Student: The target is the transcriptional regulator MraZ from Deferribacterales: MKITSSFKGKSVHTINESGRISIPAKFRDVLKTKYNEDSLVLVNLGKYLAAYPVKEWEKVESKFEENPPKNKQAAKLMRKLFSTAEDCSLDRLGRILIPPHLRNGVGLNGECVIVGMMNKIEIWPKDVWESEVEDTDMSTLMEEINDIYPEITL

The starting nanobody is: QLQLVETGGGLVKPGGSLRLSCVVSGFTGNDYEMAWVRQAPGKELEWVSDIIPKTGKTYYADSVKGRFTISTDNAKNTLYLQMSSLKPEDTAVYYCARFGFDGNRRDEYWGQGTQVTVSS

Predicted complex (target, then binder):
Amino acid sequence: MKITSSFKGKSVHTINESGRISIPAKFRDVLKTKYNEDSLVLVNLGKYLAAYPVKEWEKVESKFEENPPKNKQAAKLMRKLFSTAEDCSLDRLGRILIPPHLRNGVGLNGECVIVGMMNKIEIWPKDVWESEVEDTDMSTLMEEINDIYPEITL
Amino acid sequence: QLQLVETGGGLVKPGGSLRLSCVVSGFTGNDYEMAWVRQAPGKELEWVSDIIPKTGKTYYADSVKGRFTISTDNAKNTLYLQMSSLKPEDTAVYYCARFGFDGNRRDEYWGQGTQVTVSS
Repeated sequence: MKITSSFKGKSVHTINESGRISIPAKFRDVLKTKYNEDSLVLVNLGKYLAAYPVKEWEKVESKFEENPPKNKQAAKLMRKLFSTAEDCSLDRLGRILIPPHLRNGVGLNGECVIVGMMNKIEIWPKDVWESEVEDTDMSTLMEEINDIYPEITL
Repeated sequence: QLQLVETGGGLVKPGGSLRLSCVVSGFTGNDYEMAWVRQAPGKELEWVSDIIPKTGKTYYADSVKGRFTISTDNAKNTLYLQMSSLKPEDTAVYYCARFGFDGNRRDEYWGQGTQVTVSS
């Protein structure tokens, strides 16, 4: 079977009391084969955590360096983003330890949805995923696609 | 110097039971979790179960839920895995492991493993 070159698909995982959660094997395969890395950069995006390969996070950093904030809200966003970002290494079991400030920042406890988003991974509290994403079925979104996402042809 | 030593492995018929023990010596006072991990021949390491001894909270892989029970005896510094309804698929070397709460790989300790074989 050919190994995919991007993160895609979703699964439900449990974060334990220590803050450890298993990263899906297929995502660990992408991290190893595409990026040759064993760490993820975790970032608080408000309702969920994003987890980037280090090389993908460096691209995000370059964009901030090239585009300094031009207003108070952008400067605040940048400070919140970078002050809370953490490097998290995979352990021998393919788990990461999510620090308390990141777990508590988005409300991770118990069941989490881990989803692949092309060049990054997202980690959601399951109830937030259900309320923010599962509230609208795919057929409804597809009927609306030209209004909501005209750049995309499927 | 922190050491983990597993015992209790052996040959057992399908449907049988075993209890694995892991004696921990050289323990420090840092927060930690303990785990059982197994490796079948030619396969990757597979997480089986965790316990956080301070709180007693336990976690299990789906493949072993309802059949295996993790526990500790803190007075004896011993971790247990009670295995019941054993299947040939449970055949593996079983390791106990300790993980610190700070994510530092230096606070990751492993035992030598004990062989469990489930066969007619």

Tutor: Every structure and binding outcome here is computed from a model, not measured.

Student: Numbering sequentially along each chain, the first mutant has Arg105→Phe and Glu108→Gln in CDR3. Both original residues graze the target's Asp91 and Arg92, and Arg105 also brushes Leu90. Is this predicted to enhance affinity, reduce it, or be neutral?

Tutor: To reduce it greatly. No reliable binding pose emerges. Losing two charges beside a charged target loop may hurt, but neither swap can be singled out.

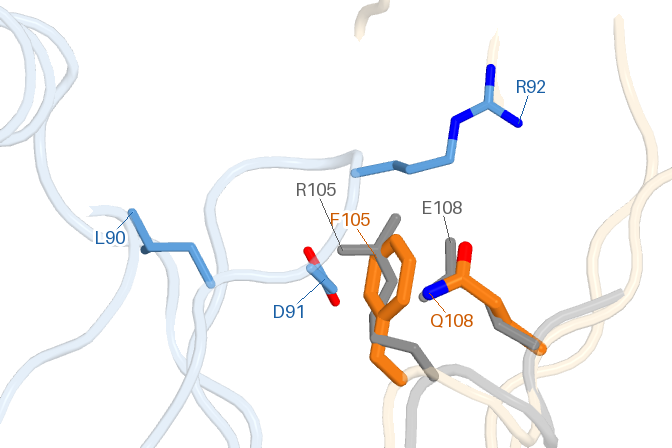
Arg105→Phe and Glu108→Gln overlaid on the earlier pose, with old side chains gray, new ones orange, and target Leu90, Asp91 and Arg92 blue. Here and below, any dashes link polar atoms that lie close in one sampled model; the discussion ignores those that don't recur across predictions.

Student: Gly29 in CDR1 makes no lasting target contact. With Gly29→Phe, would you predict a stronger or weaker binder?

Tutor: Weaker, with an uncertain pose. The contacts don't explain it, though the loop may need glycine's backbone freedom.

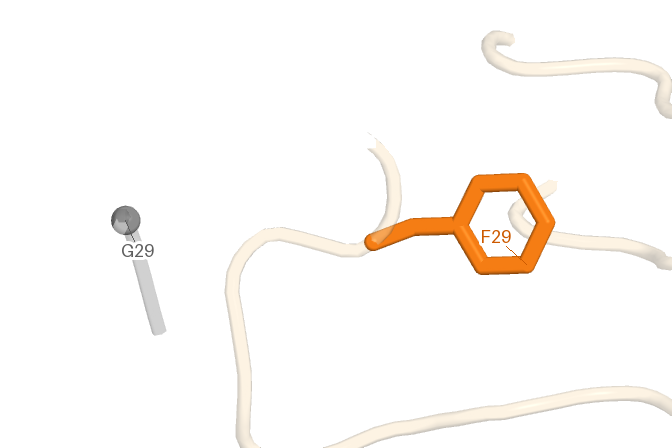
Gly29→Phe overlaid on the earlier pose, with no target residue near enough to draw.

Student: Ile52 in CDR2 rests against the target's Glu17 and Ser18, and the backbone of Gly100 in CDR3 hydrogen-bonds to target Arg20. What would you expect Ile52→Thr with Gly100→Gln to do to binding?

Tutor: I'd expect it to weaken sharply. The model cannot place this mutant confidently. Threonine offers less nonpolar surface and glutamine might distort the loop, so either could be responsible.

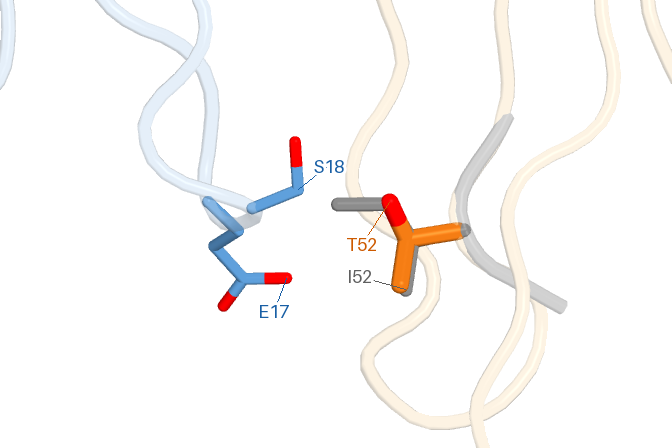
Ile52→Thr overlaid on the earlier pose, beside target Glu17 and Ser18.

Student: Lys57 in CDR2 lies against the target's Glu17. Would Lys57→Arg improve the working design?

Tutor: No, it's predicted to be a lateral change, so we keep lysine. Arginine lies against Glu17 too, and one long, positive side chain seems to serve as well as the other.

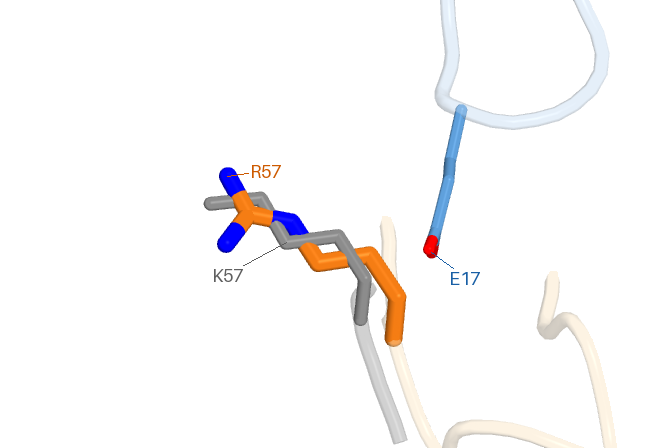
Lys57→Arg beside target Glu17.

Student: Thr55 in CDR2 touches that same glutamate and hydrogen-bonds to it. Does binding survive Thr55→Asn?

Tutor: Yes, about intact in the prediction, though threonine stays. Asn55 lets go of the target, the binder's Glu33 and Asp50 lose hydrogen bonds to target Asn16, and Ile52 leaves Ser18. Perhaps in compensation, Glu17 gains a salt bridge from the binder's Lys57 and a hydrogen bond from its Tyr59.

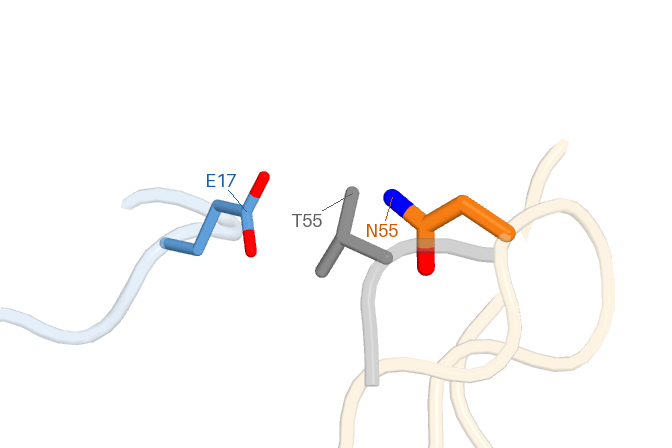
Thr55→Asn beside target Glu17.

Student: In CDR3, Phe99 packs against the target's Arg20, Asp91 and Leu93, while Asp102 only skims its Leu97. How would you classify Phe99→Leu with Asp102→Thr?

Tutor: As strongly affinity-reducing in the model, with no dependable pose. I suspect the loss of the broad aromatic ring, but the paired swaps leave that unproven.

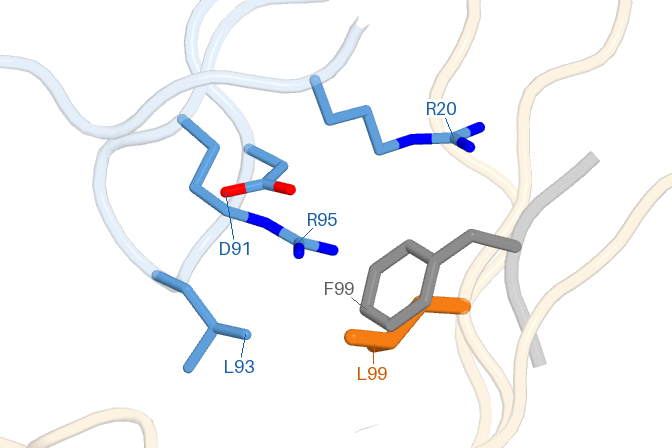
Phe99→Leu among target Arg20, Asp91, Leu93 and Arg95.

Student: Gly103 in CDR3 hardly reaches the target's Arg20 and Leu97. Would Gly103→Pro make a stronger or weaker binder?

Tutor: Much stronger, by prediction, and it becomes the working design. Pro103 nestles against the target's Leu97 and Pro99, and its backbone hydrogen-bonds to that of Ser89. The binder's Phe101 now reaches Leu97, while its Asn104 and Arg106 bond to the target backbone at Asp87 and Leu90, respectively. Replacing flexible glycine probably settles the loop along this strand and adds packing surface.

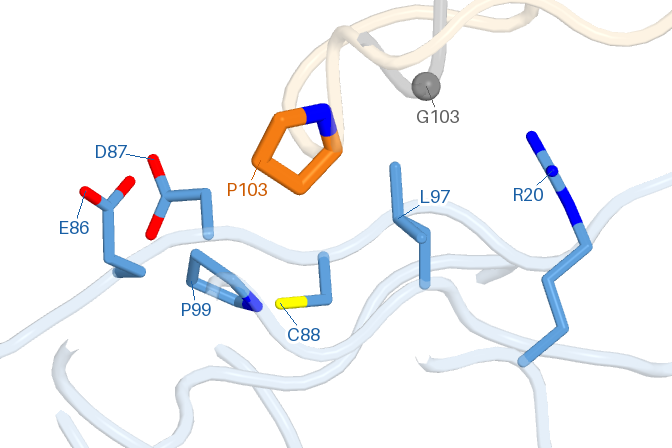
Gly103→Pro near target Arg20, Cys88, Leu97 and Pro99.

Student: Next door, Asn104 hydrogen-bonds to the target's Glu86, the Asp87 backbone and, through its own backbone, Ser89. What should I expect from Asn104→Tyr?

Tutor: Expect weaker binding. Tyrosine bonds to Glu86 and leans on it, but Pro103 loses its Ser89 bond, Phe101 leaves Leu97, and the binder's Glu108 loses a bond to the target's Arg92 backbone. The rigid ring may nudge the loop out of place.

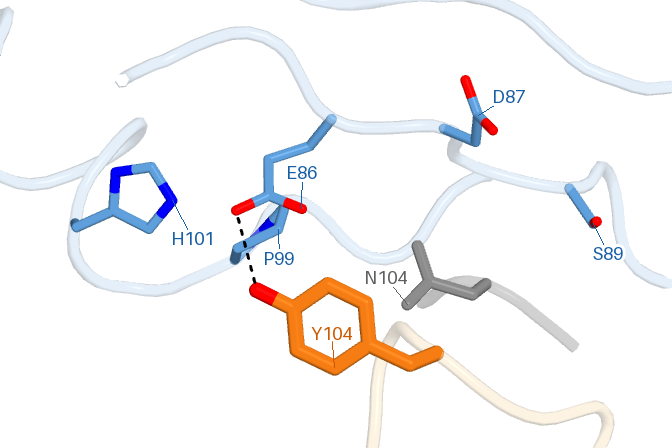
Asn104→Tyr near target Glu86, Asp87 and Ser89.

Student: So Asn104 remains, with those bonds. Glu33 in CDR1 hydrogen-bonds to target Ser18 and forms a salt bridge with Arg20. Would Glu33→Asp with Asn104→Arg improve the working design?

Tutor: Yes, a predicted improvement, and both swaps carry forward. The shorter Asp33 keeps both interactions and also packs against Arg20, which Phe99 now holds by a backbone hydrogen bond instead of packing. Arg104 lies against Asp87 and retains the Ser89 bond, while Arg106 gains contact with target Asp91. A positive side chain may suit this acidic stretch, but the credit can't be divided.

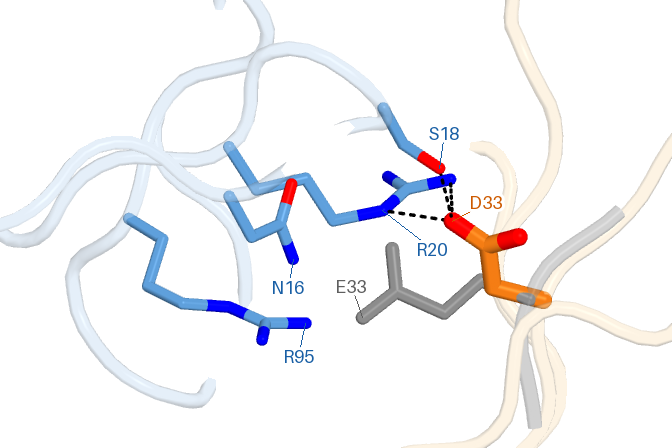
Glu33→Asp among target Asn16, Ser18, Arg20 and Arg95.

Student: With Asp33 now holding Ser18 and Arg20, does binding survive Asp33→Gly intact?

Tutor: No, it's predicted to weaken greatly. Gly33 has no stable contact, and CDR2 loosens around the target's Asn16 and Glu17. Since glutamate and aspartate both pair with Arg20, the carboxylate probably anchors this region.

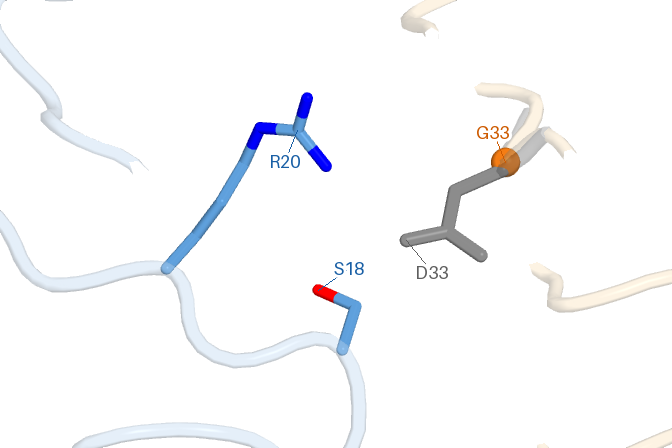
Asp33→Gly beside target Ser18 and Arg20.

Student: Pro103 touches target Leu97 and bonds to the Ser89 backbone. Is Pro103→Glu affinity-enhancing, affinity-reducing or neutral?

Tutor: Neutral in the model, so proline stays. Glu103 keeps the backbone bond and contacts the target's Cys88, Leu97 and Pro99, perhaps offsetting repulsion from nearby Glu86. The advantage over glycine therefore seems to come from having a side chain there, without requiring proline's ring.

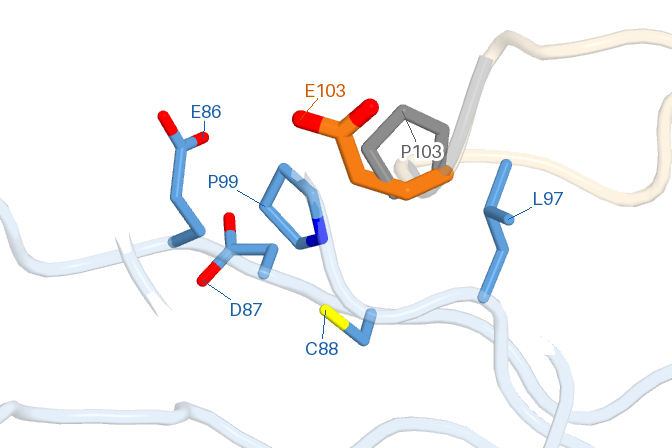
Pro103→Glu near target Glu86, Cys88, Leu97 and Pro99.

Student: Thr55 bonds to target Glu17. Phe99 sits against target Asp91 and Leu93, its backbone bonded to Arg20. Would you call a mutant with Thr55→Val and Phe99→His stronger or weaker?

Tutor: Far weaker, as predicted, and its placement is uncertain. Valine cannot make threonine's hydrogen bond, but Thr55→Asn gives that up at little cost. Suspicion falls on the more polar histidine beside Leu93, though that swap is never tested alone.

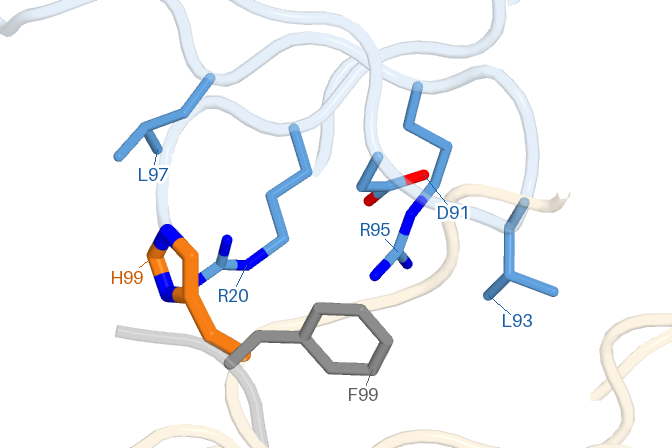
Phe99→His overlaid on the earlier pose, near target Arg20, Asp91 and Leu93.

Student: Tyr59 in CDR2 rests on target Asn16 and bonds to the Glu17 backbone. What would you expect from Tyr59→Asp together with Asp33→Gly, at the position holding Ser18 and Arg20?

Tutor: Much weaker predicted binding. Asp59 keeps tyrosine's contacts but puts negative charge beside Glu17. Gly33 again disengages, and Phe99 loses its Arg20 backbone bond and Leu93 contact. Asp33→Gly is very damaging alone, so any added cost from repulsion is unclear.

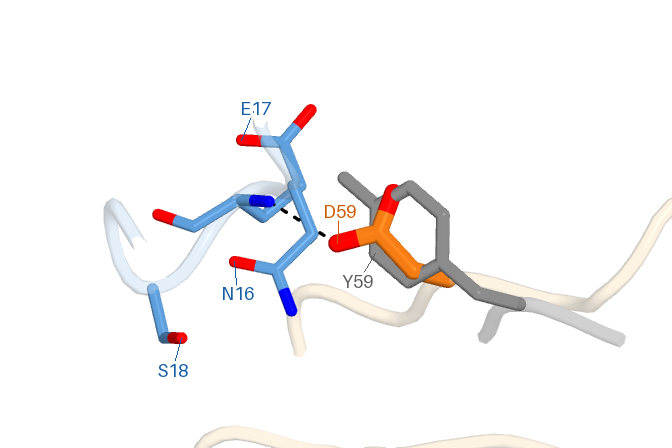
Tyr59→Asp beside target Asn16, Glu17 and Ser18.

Student: Tyr59 still meets Asn16 and Glu17, and Phe101 in CDR3 touches target Ser18 and Leu97. Would Tyr59→Phe with Phe101→Met improve the working design?

Tutor: No, the prediction is a sideways move, and neither is kept. Phe59 lies against Glu17 without the hydrogen bond, and Met101 retains only Leu97. Ile52 and Thr55 release Glu17, but a new salt bridge to it from Lys57 may balance the losses.

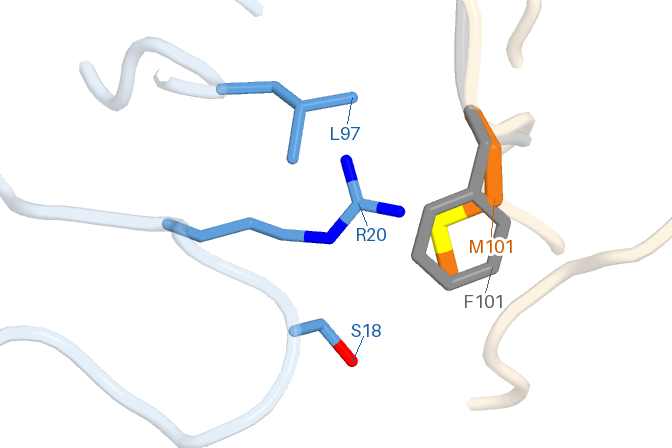
Phe101→Met near target Ser18, Arg20 and Leu97.

Student: Glu108 in CDR3 contacts target Asp91 and bonds to the Arg92 backbone. Does binding survive Glu108→Asp intact?

Tutor: No, it weakens in the model. Asp108 only grazes those residues, and Arg106 loses its bond to the Leu90 backbone. The charge is unchanged, so the shorter reach is the likely cause.

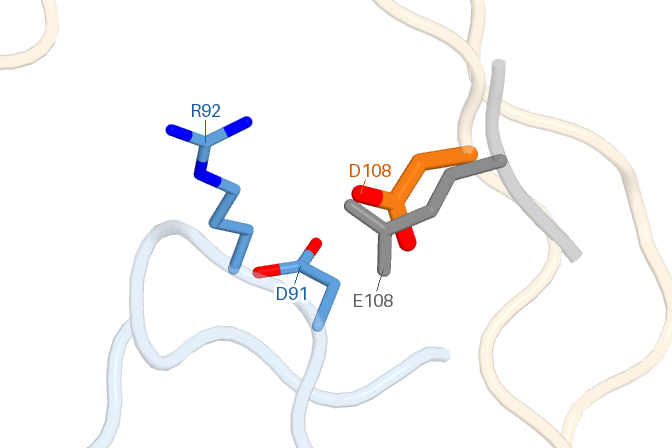
Glu108→Asp beside target Asp91 and Arg92.

Student: Which design comes out best overall?

Tutor: The one carrying Glu33→Asp, Gly103→Pro and Asn104→Arg, which has a confidently modelled interface and is predicted to bind far better than the start: QLQLVETGGGLVKPGGSLRLSCVVSGFTGNDYDMAWVRQAPGKELEWVSDIIPKTGKTYYADSVKGRFTISTDNAKNTLYLQMSSLKPEDTAVYYCARFGFDPRRRDEYWGQGTQVTVSS

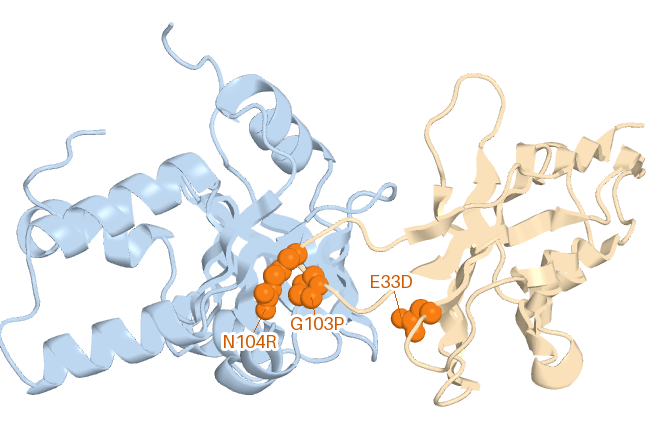
The final complex, with the target pale blue, the binder pale orange, and side chains that differ from the start as orange spheres.

Student: What does this target want from a binder?

Tutor: The predictions favor an acid at binder position 33, facing the target's Ser18 and Arg20. In CDR3, they favor proline or glutamate over glycine at 103, against target Leu97 and Ser89, and glutamate's reach at 108. Arginine at 104 does well together with Asp33, and Phe99 is probably worth keeping, although both judgments rest on paired swaps.

The binder's framework residues Val37, Leu45, Trp47 and Trp110 cover the target's Arg92 and Leu93, and its Asp50 pairs with target Arg95, but none of these is varied. Around target Glu17, binder positions 55, 57 and 59 appear to tolerate conservative swaps.

The predictions argue against glycine at 33, phenylalanine at 29, tyrosine at 104 and aspartate at 108, and suggest caution with Ile52, Gly100 and Arg105, which are changed only in pairs that fare badly.